The target was D-glycero-alpha-D-manno-heptose-1,7-bisphosphate 7-phosphatase.

Target sequence: MLFDRDGTLVENIPYNGDPRRVRPAAGARRALAELRARGVALGVVTNQSGVGRGLLERSQVRAVHERVAELLGPFDVWAVCPHAPWEGCPCRKPAPGLVLAAMARVGAAPDRTVVIGDAPTDVGTAYAAGVRGVRLPSPGVGLLAAVRLLLRGG

Starting minibinder: MSKEEKKEEYDRLMYLLMIADAVYDVVAVKRATASEDDKKKKKKYKELEKKLEKLQQEILKKMEAVKSEQ

Modelled complex:
Amino acid sequence: MLFDRDGTLVENIPYNGDPRRVRPAAGARRALAELRARGVALGVVTNQSGVGRGLLERSQVRAVHERVAELLGPFDVWAVCPHAPWEGCPCRKPAPGLVLAAMARVGAAPDRTVVIGDAPTDVGTAYAAGVRGVRLPSPGVGLLAAVRLLLRGG
Amino acid sequence: MSKEEKKEEYDRLMYLLMIADAVYDVVAVKRATASEDDKKKKKKYKELEKKLEKLQQEILKKMEAVKSEQ
């Protein structure tokens, strides 16, 4: 399963470069524990345009991601787009580049890949990559319920 | 502007940037999911994306100006 970071795994703090401000979303620790217990590969697919906008340094994004892994455990892949929209990159969601790169790195087939996120770009990137997308009802809400439903219904 | 006024203006501009970015992303998804046969719709969304990109760059320029003023 591939997760958006902000508003899905952690609370959304715009352009956050401070690892001390990272807070897990409700139910995120439990949801990931249930997936790991079933041997599901876990990835993060995130737009961090604060870098391309000049609001964040790459080192700040790395520090935040280290803190996310401390709080939520290890992820099998991190796919991160640092670009502003006007840079014309192939990776910024809803383009499929992050999802395709993550799938290649973990060896996941499209029919065994799900993208989960709270934003329309998460469904858009899943559509563009040819994989199933699940949109949460609102930022920071419903991750555990969505994971449990997917584990039951395949 | 006072130090407090500069911070308030910077924070207001940051909020406007976040809104513009969210609207941009909705438009980008609409363009990405529009039928390949509907070139007119894709062109309209592309033009709107360019306007929103320009708006975001203008907001960032104002944020930089507020940050650098004495």
């Amino acid at each position: 399963m591939l997760f958006d970071r902000d508003g899905t795994l952690v609370e959304n703090i715009p352009y956050n470069g401070d690892p001390r401000r990272v807070r897990p979303a409700a139910g995120a620790r439990r949801a990931l524990a249930e997936l790991r217990a079933r041997g599901v590969a876990l990835g993060v697919v995130t737009n961090q345009s604060g870098v391309g906008r000049g609001l964040l340094e790459r080192s700040q994004v790395r520090a935040v991601h280290e803190r996310v892994a401390e709080l939520l455990g290890p992820f099998d892949v991190w796919a991160v787009c640092p670009h502003a929209p006007w840079e014309g990159c192939p990776c910024r969601k809803p383009a499929p580049g992050l999802v395709l790169a993550a799938m290649a790195r973990v060896g996941a087939a499209p029919d065994r890949t799900v993208v989960i996120g709270d934003a329309p770009t998460d469904v858009g990137t899943a559509y563009a990559a040819g994989v199933r997308g699940v949109r949460l009802p609102s930022p920071g809400v419903g991750l555990l319920a969505a994971v449990r439903l997917l584990l039951r219904g395949g | 502007m006072s130090k407090e006024e500069k911070k308030e203006e910077y924070d207001r501009l940051m909020y406007l940037l976040m809104i513009a970015d969210a609207v941009y992303d909705v438009v980008a998804v609409k363009r990405a999911t529009a039928s390949e046969d509907d070139k007119k719709k894709k062109k309209k969304y592309k033009e709107l994306e360019k306007k929103l990109e320009k708006l975001q760059q203008e907001i960032l320029k104002k944020m930089e100006a507020v940050k650098s003023e004495q």

Every structure and outcome here was computed rather than measured in an assay.

The first variant was L17Y/D21P/D25E/E53R. On the binder's first helix, L17 lay against target Y15, D21 formed salt bridges with target R53 and R92, and D25 paired with that same R92 while touching target T121. On the second helix, E53 rested on target P85 and W86. This binder was predicted to bind far more weakly than the start, which remained the incumbent. No reliable bound structure emerged. Proline at 21 was a plausible culprit, since it removes a charge and disrupts helices.

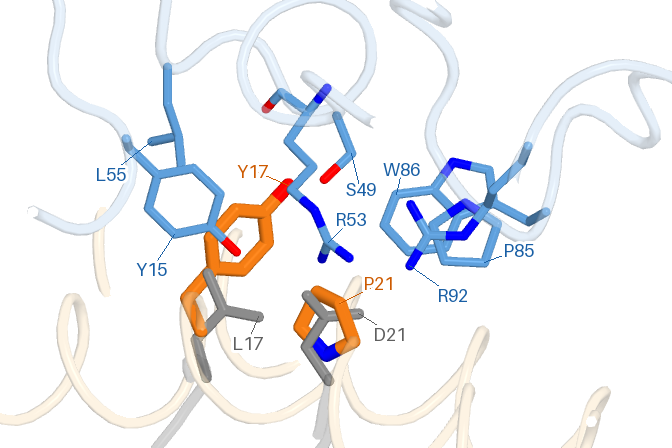
L17Y and D21P overlaid on the earlier pose near target Y15, R53 and R92, with old side chains gray, new ones orange and target residues blue. These views use one predicted model apiece and draw its polar contacts as dashes; only those that persist from model to model count as bonds in the text.

Y10N/L17F/M18L/E53Q changed Y10, which grazed target L55, along with L17, M18 and E53, which met target Y15, P14 and the P85–W86 pair, respectively. Predicted affinity fell sharply. The binder could not be placed with confidence, so no contacts explained the loss.

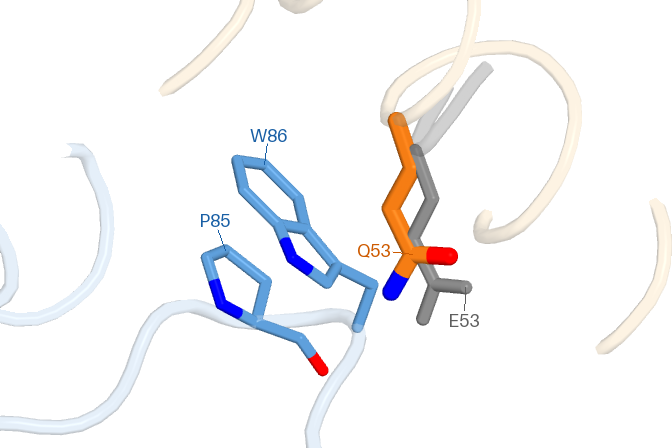
E53Q beside target P85 and W86.

L17F/D25A altered the leucine against target Y15 and the aspartate paired with target R92. With these replacements, the binder was predicted to hold the target far less firmly. Its position was again uncertain. Every variant so far had put an aromatic ring at 17, suggesting limited room there, although none had done so alone.

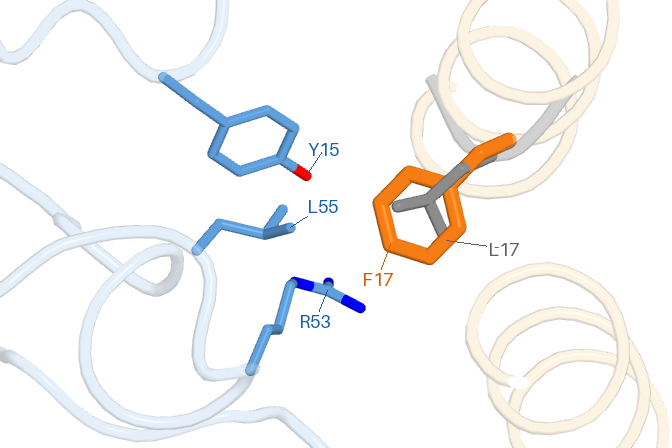
L17F among target Y15, R53 and L55.

V29Y/M63Y replaced a first-helix valine nestled among target P94, P120 and T121, and a second-helix methionine that brushed target L55. Modelled binding was looser. Y63 settled against target L55, while Y29 kept target P120 but traded P94 and T121 for V123 and G124. The ring may have been too large for the valine's niche.

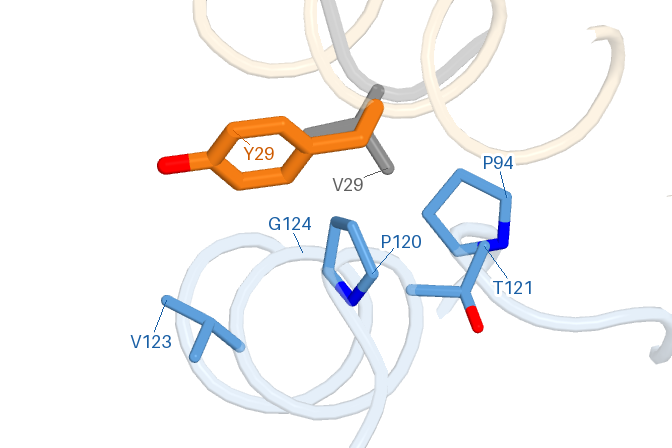
V29Y with target P94, P120, T121, V123 and G124.

D25G/E53Q removed two acids, one paired with target R92 and the other lying on target P85 and W86. When these replacements were introduced, predicted binding was essentially unchanged, and the incumbent stayed. G25 lost the salt bridge and only skimmed target T121, while Q53 kept its packing and added a hydrogen bond to the backbone of target P85. Either the bridge was dispensable or the new bond offset its loss.

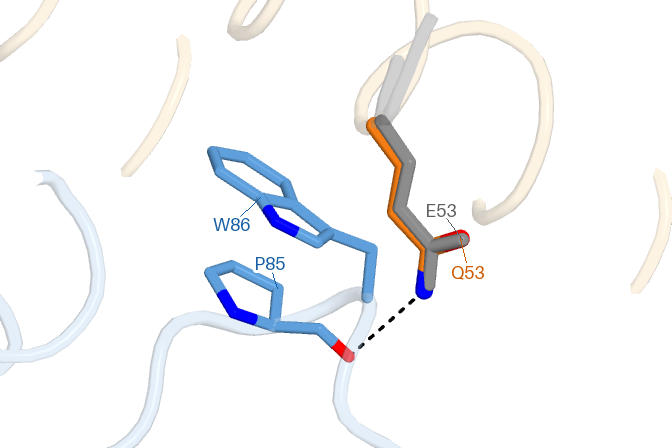
E53Q next to target P85 and W86.

M14Y/Y24D/V29I/L60P spanned both helices. M14 had touched target Y15, Y24 target P85, V29 the niche by target P120, and L60 target R53, L55 and W86. This binder was expected to bind much more weakly than the incumbent. It had no dependable docking arrangement. A helical proline and a charge in place of an aromatic ring were both reasonable suspects.

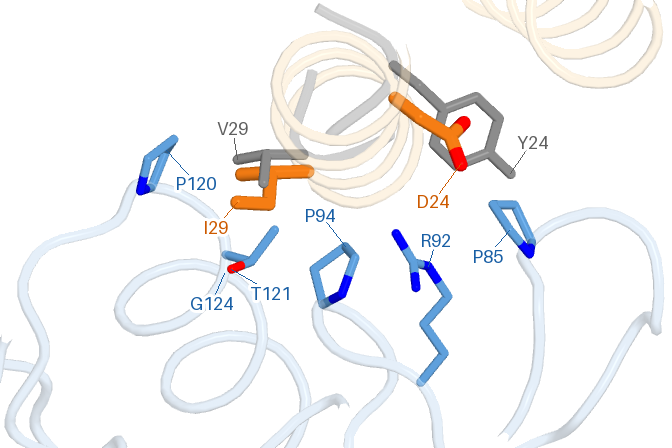
V29I and Y24D superimposed on the earlier pose near target P85, R92, P94 and P120.

M18V/E64K shortened the residue against target P14 and reversed a second-helix charge that had no steady partner. Predicted affinity increased, and this variant became the incumbent, carrying both replacements forward. V18 still met target P14, and K64 lightly touched target R53. Valine may have fitted the proline more neatly, but the contacts changed too little to explain the gain or assign it to either replacement.

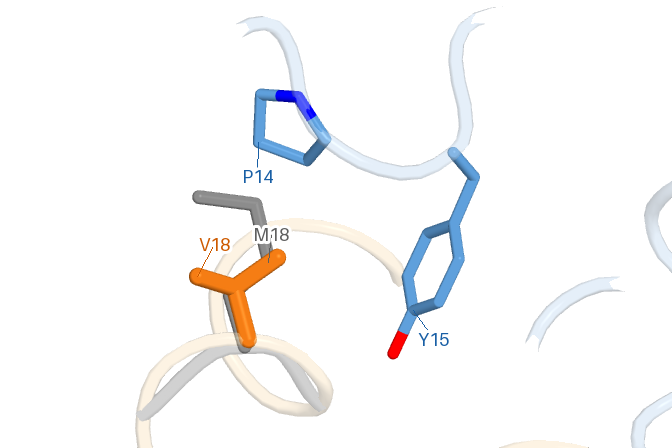
M18V beside target P14 and Y15.

D25K/L60V reversed the charge facing target R92 and shortened the leucine against target R53, L55 and W86. With this pair, the modelled binder held the target less firmly. K25 retained only target T121, and V60 only target R53. Binder Q56 also lost target W86, although M63 and K64 gained contact with target L55 and G54, respectively. Charge repulsion and thinner packing probably outweighed those additions.

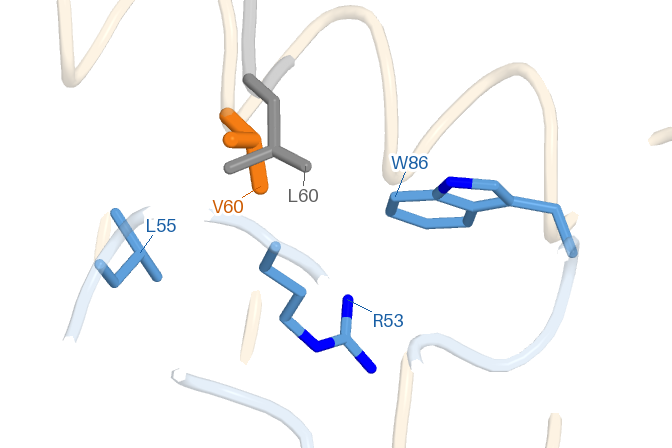
L60V among target R53, L55 and W86.

Y10I/D21M/A28Y/E53V changed the tyrosine near target L55, the aspartate bridging target R53 and R92, a first-helix alanine against target P94, and the glutamate on target P85 and W86. Computed binding was far looser. No trustworthy complex was available to inspect, but losing both salt bridges at 21 or crowding the target at 28 could have been responsible.

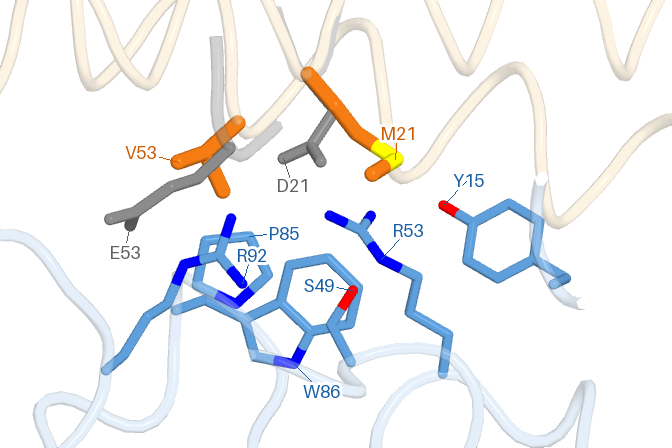
D21M and E53V with target R53, P85, W86 and R92.

Y10E/A28E/V29Y/M63L replaced Y10 and M63, both at the fringe of target L55, and A28 and V29, both against target P94. Their introduction greatly weakened predicted binding. E28 gained a salt bridge to target R92 and D21 a hydrogen bond to target Y15, while E10 had no steady partner and L63 stayed peripheral. Y29 again reached toward target V123 and G124, and binder T33 lost target Y127. Bulk at 29 may have disturbed this end of the interface despite the new polar bonds.

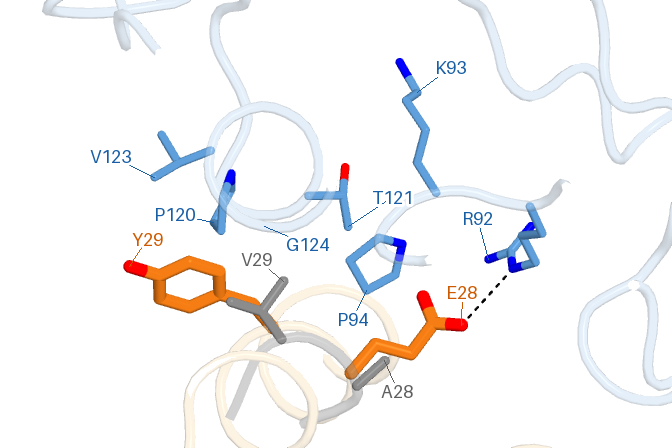
V29Y and A28E near target R92, P94, P120, V123 and G124.

Y10F/D25V/A32Y/E53K altered the light contacts of Y10 with target L55 and of first-helix A32 with target P94 and Y127, plus the acids facing target R92 and W86. This binder was predicted to bind far more weakly than the incumbent. Y32 lay against target P94, A95 and A128, but V25 lost the salt bridge, K53 lost target W86, and F10 made no lasting contact. The added packing apparently could not cover the losses.

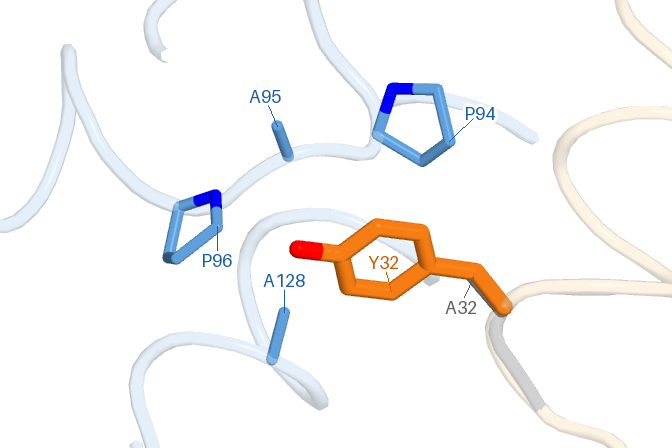
A32Y with target P94, A95, P96 and A128.

In Y24V/Q56L/L60F/K64W, the old Y24 had rested on target P85. Q56 had hydrogen-bonded to target R53 and touched W86, L60 had met both of those and target L55, and K64 had grazed target R53. Computed affinity dropped steeply. The binding geometry was unresolved, though a lost hydrogen bond and larger rings around that arginine were possible causes.

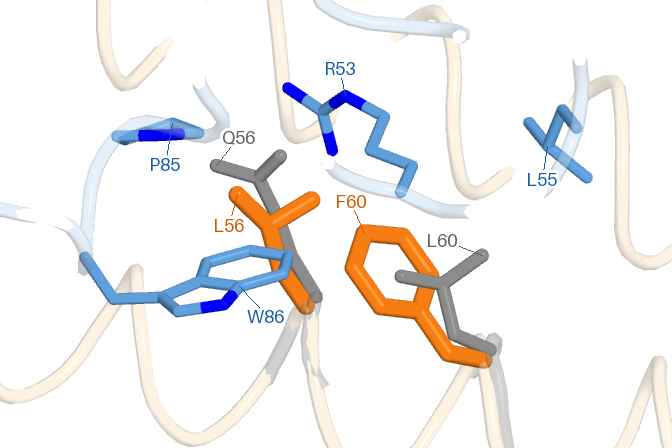
L60F and Q56L overlaid on the earlier pose near target R53, L55, P85 and W86.

E9K/Y15R/V29A/A32V lay entirely on the first helix. The binder's own E9 and Y15 had no steady target contact, V29 met target P94, P120 and T121, and A32 skimmed target P94 and Y127. With these replacements, the binder was predicted to hold the target more firmly, and all four passed into the new incumbent. A29 kept only target P120, while V32 packed against target P94. Shifting bulk one turn along the helix may have improved the fit. K9 and R15 made no steady contact, but their charges could also have contributed.

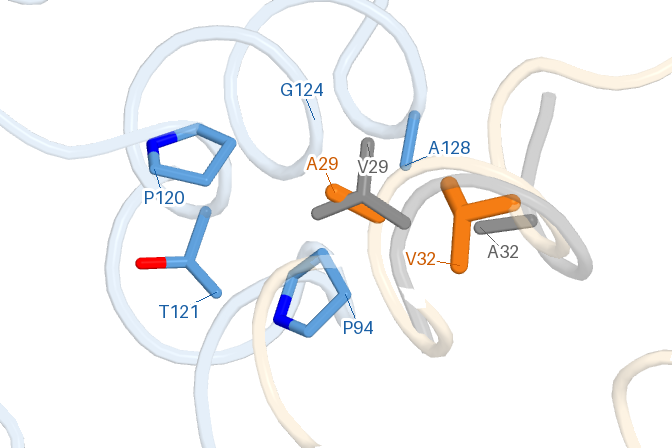
V29A and A32V near target P94, P120 and T121.

M14W/D25N/T33Y/E53T changed M14 on target Y15, D25 at target R92 and T121, first-helix T33 on target Y127, and E53 on target P85 and W86. Modelled binding was looser. Yet W14 added target L55, Y33 added target G124 and a hydrogen bond to the backbone of target V123, and V32 reached target Y127. T53 kept its partners, while N25 exchanged the salt bridge for a hydrogen bond. These mostly richer contacts did not explain the decline.

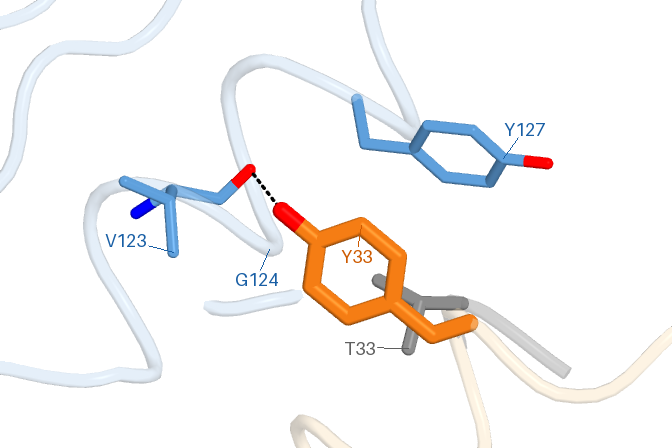
T33Y beside target V123, G124 and Y127.

M14Y/L17W/D25L/T33M replaced both residues lying on target Y15, together with partners of target R92 and Y127. When this set entered the incumbent, predicted binding was severely weakened. No convincing placement was found. The result fitted the suspicion about aromatic rings at 17 without isolating that replacement.

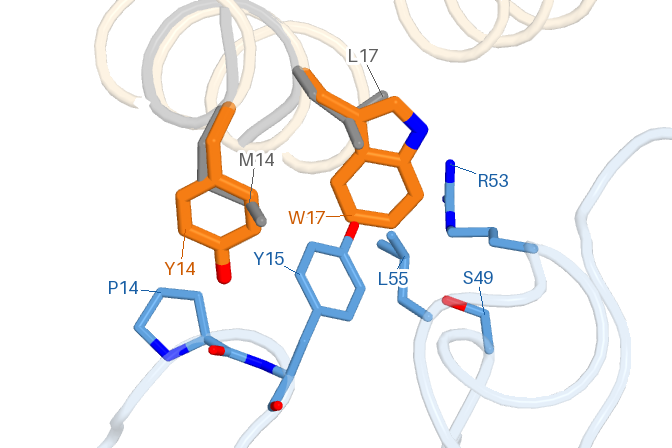
M14Y and L17W superimposed on the earlier pose near target P14, Y15, R53 and L55.

D21E/A29D/E53K/Q56L lengthened the acid between target R53 and R92, and changed A29 on target P120, E53 on target P85 and W86, and Q56, which hydrogen-bonded to target R53. This binder was expected to bind far more weakly than the incumbent. Its contacts could not be assigned reliably. Glutamate may have misplaced the charge at 21, although an acid against proline or the second-helix changes could equally have mattered.

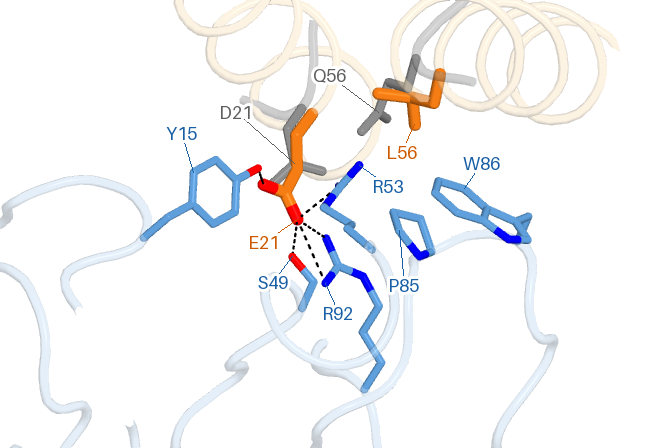
D21E and Q56L with target R53, W86 and R92.

K43E/S68A changed two second-helix residues with no persistent target contact. Predicted affinity was maintained, and the incumbent was kept. Neither new side chain engaged the target, which probably explained the indifference.

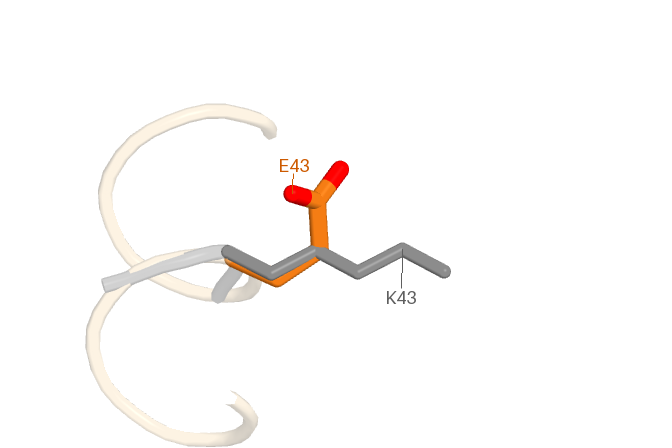
K43E, with no target residue near enough to be drawn.

D21N/A28M neutralized the aspartate bridging target R53 and R92 and enlarged the alanine against target P94. With this pair, the binder was predicted to hold the target much less firmly. N21 still hydrogen-bonded to both arginines, and M28 still touched the proline. Since the partners were retained, the likely cause was the missing charge, the extra bulk, or both.

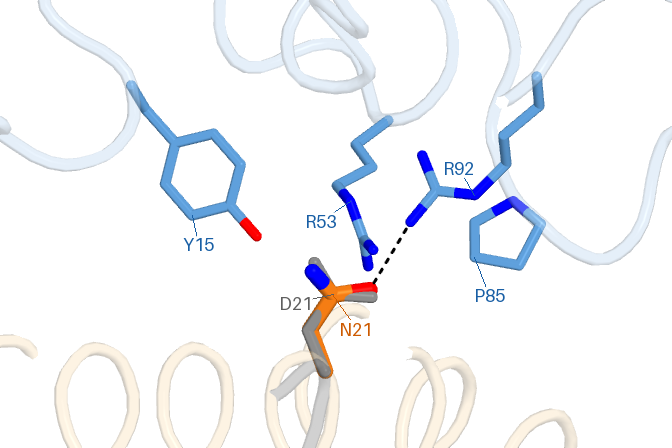
D21N among target Y15, R53, P85 and R92.

The best design overall was the start plus E9K/Y15R/M18V/V29A/A32V/E64K. It was predicted to bind far better than the start, through a confidently modelled interface in which K64 hydrogen-bonded to the backbone of target R53.

Final sequence: MSKEEKKEKYDRLMRLLVIADAVYDVVAAKRVTASEDDKKKKKKYKELEKKLEKLQQEILKKMKAVKSEQ

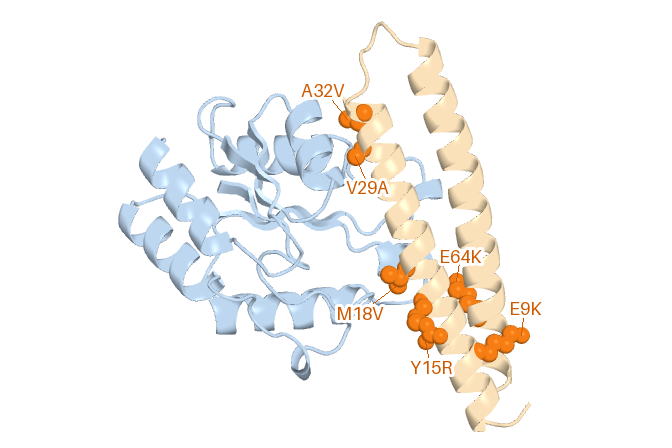
The whole final complex, with the target pale blue, the binder pale orange and side chains that differ from the start as orange spheres.

The predictions favored an acidic center surrounded by compact packing. Aspartate at binder position 21 paired with target R53 and R92, and every variant replacing it fared far worse, though always alongside other replacements. D25 added a bridge to target R92 but seemed more negotiable, since glycine was tolerated together with E53Q.

Along the first helix, the favored design set aliphatic M14, L17 and V18 against the target's P14–Y15 loop, and aromatic Y24 against target P85. Small side chains, A28, A29, V32 and T33, covered the target's P94, P120 and Y127. On the second helix, polar E53, Q56 and Q57 joined hydrophobic L60 around target W86, while Q56 and K64 hydrogen-bonded to target R53.

The predictions disfavored variants with proline in either helix, aromatic rings at binder positions 14, 17 or 29, anything tried in place of A28 or L60, or positive charge at 25 or 53. Because these replacements came in groups, each warning was an inference. Taken together, they favored preserving the charge at 21 and fitting modest side chains to the target's prolines over adding bulk to gain contacts.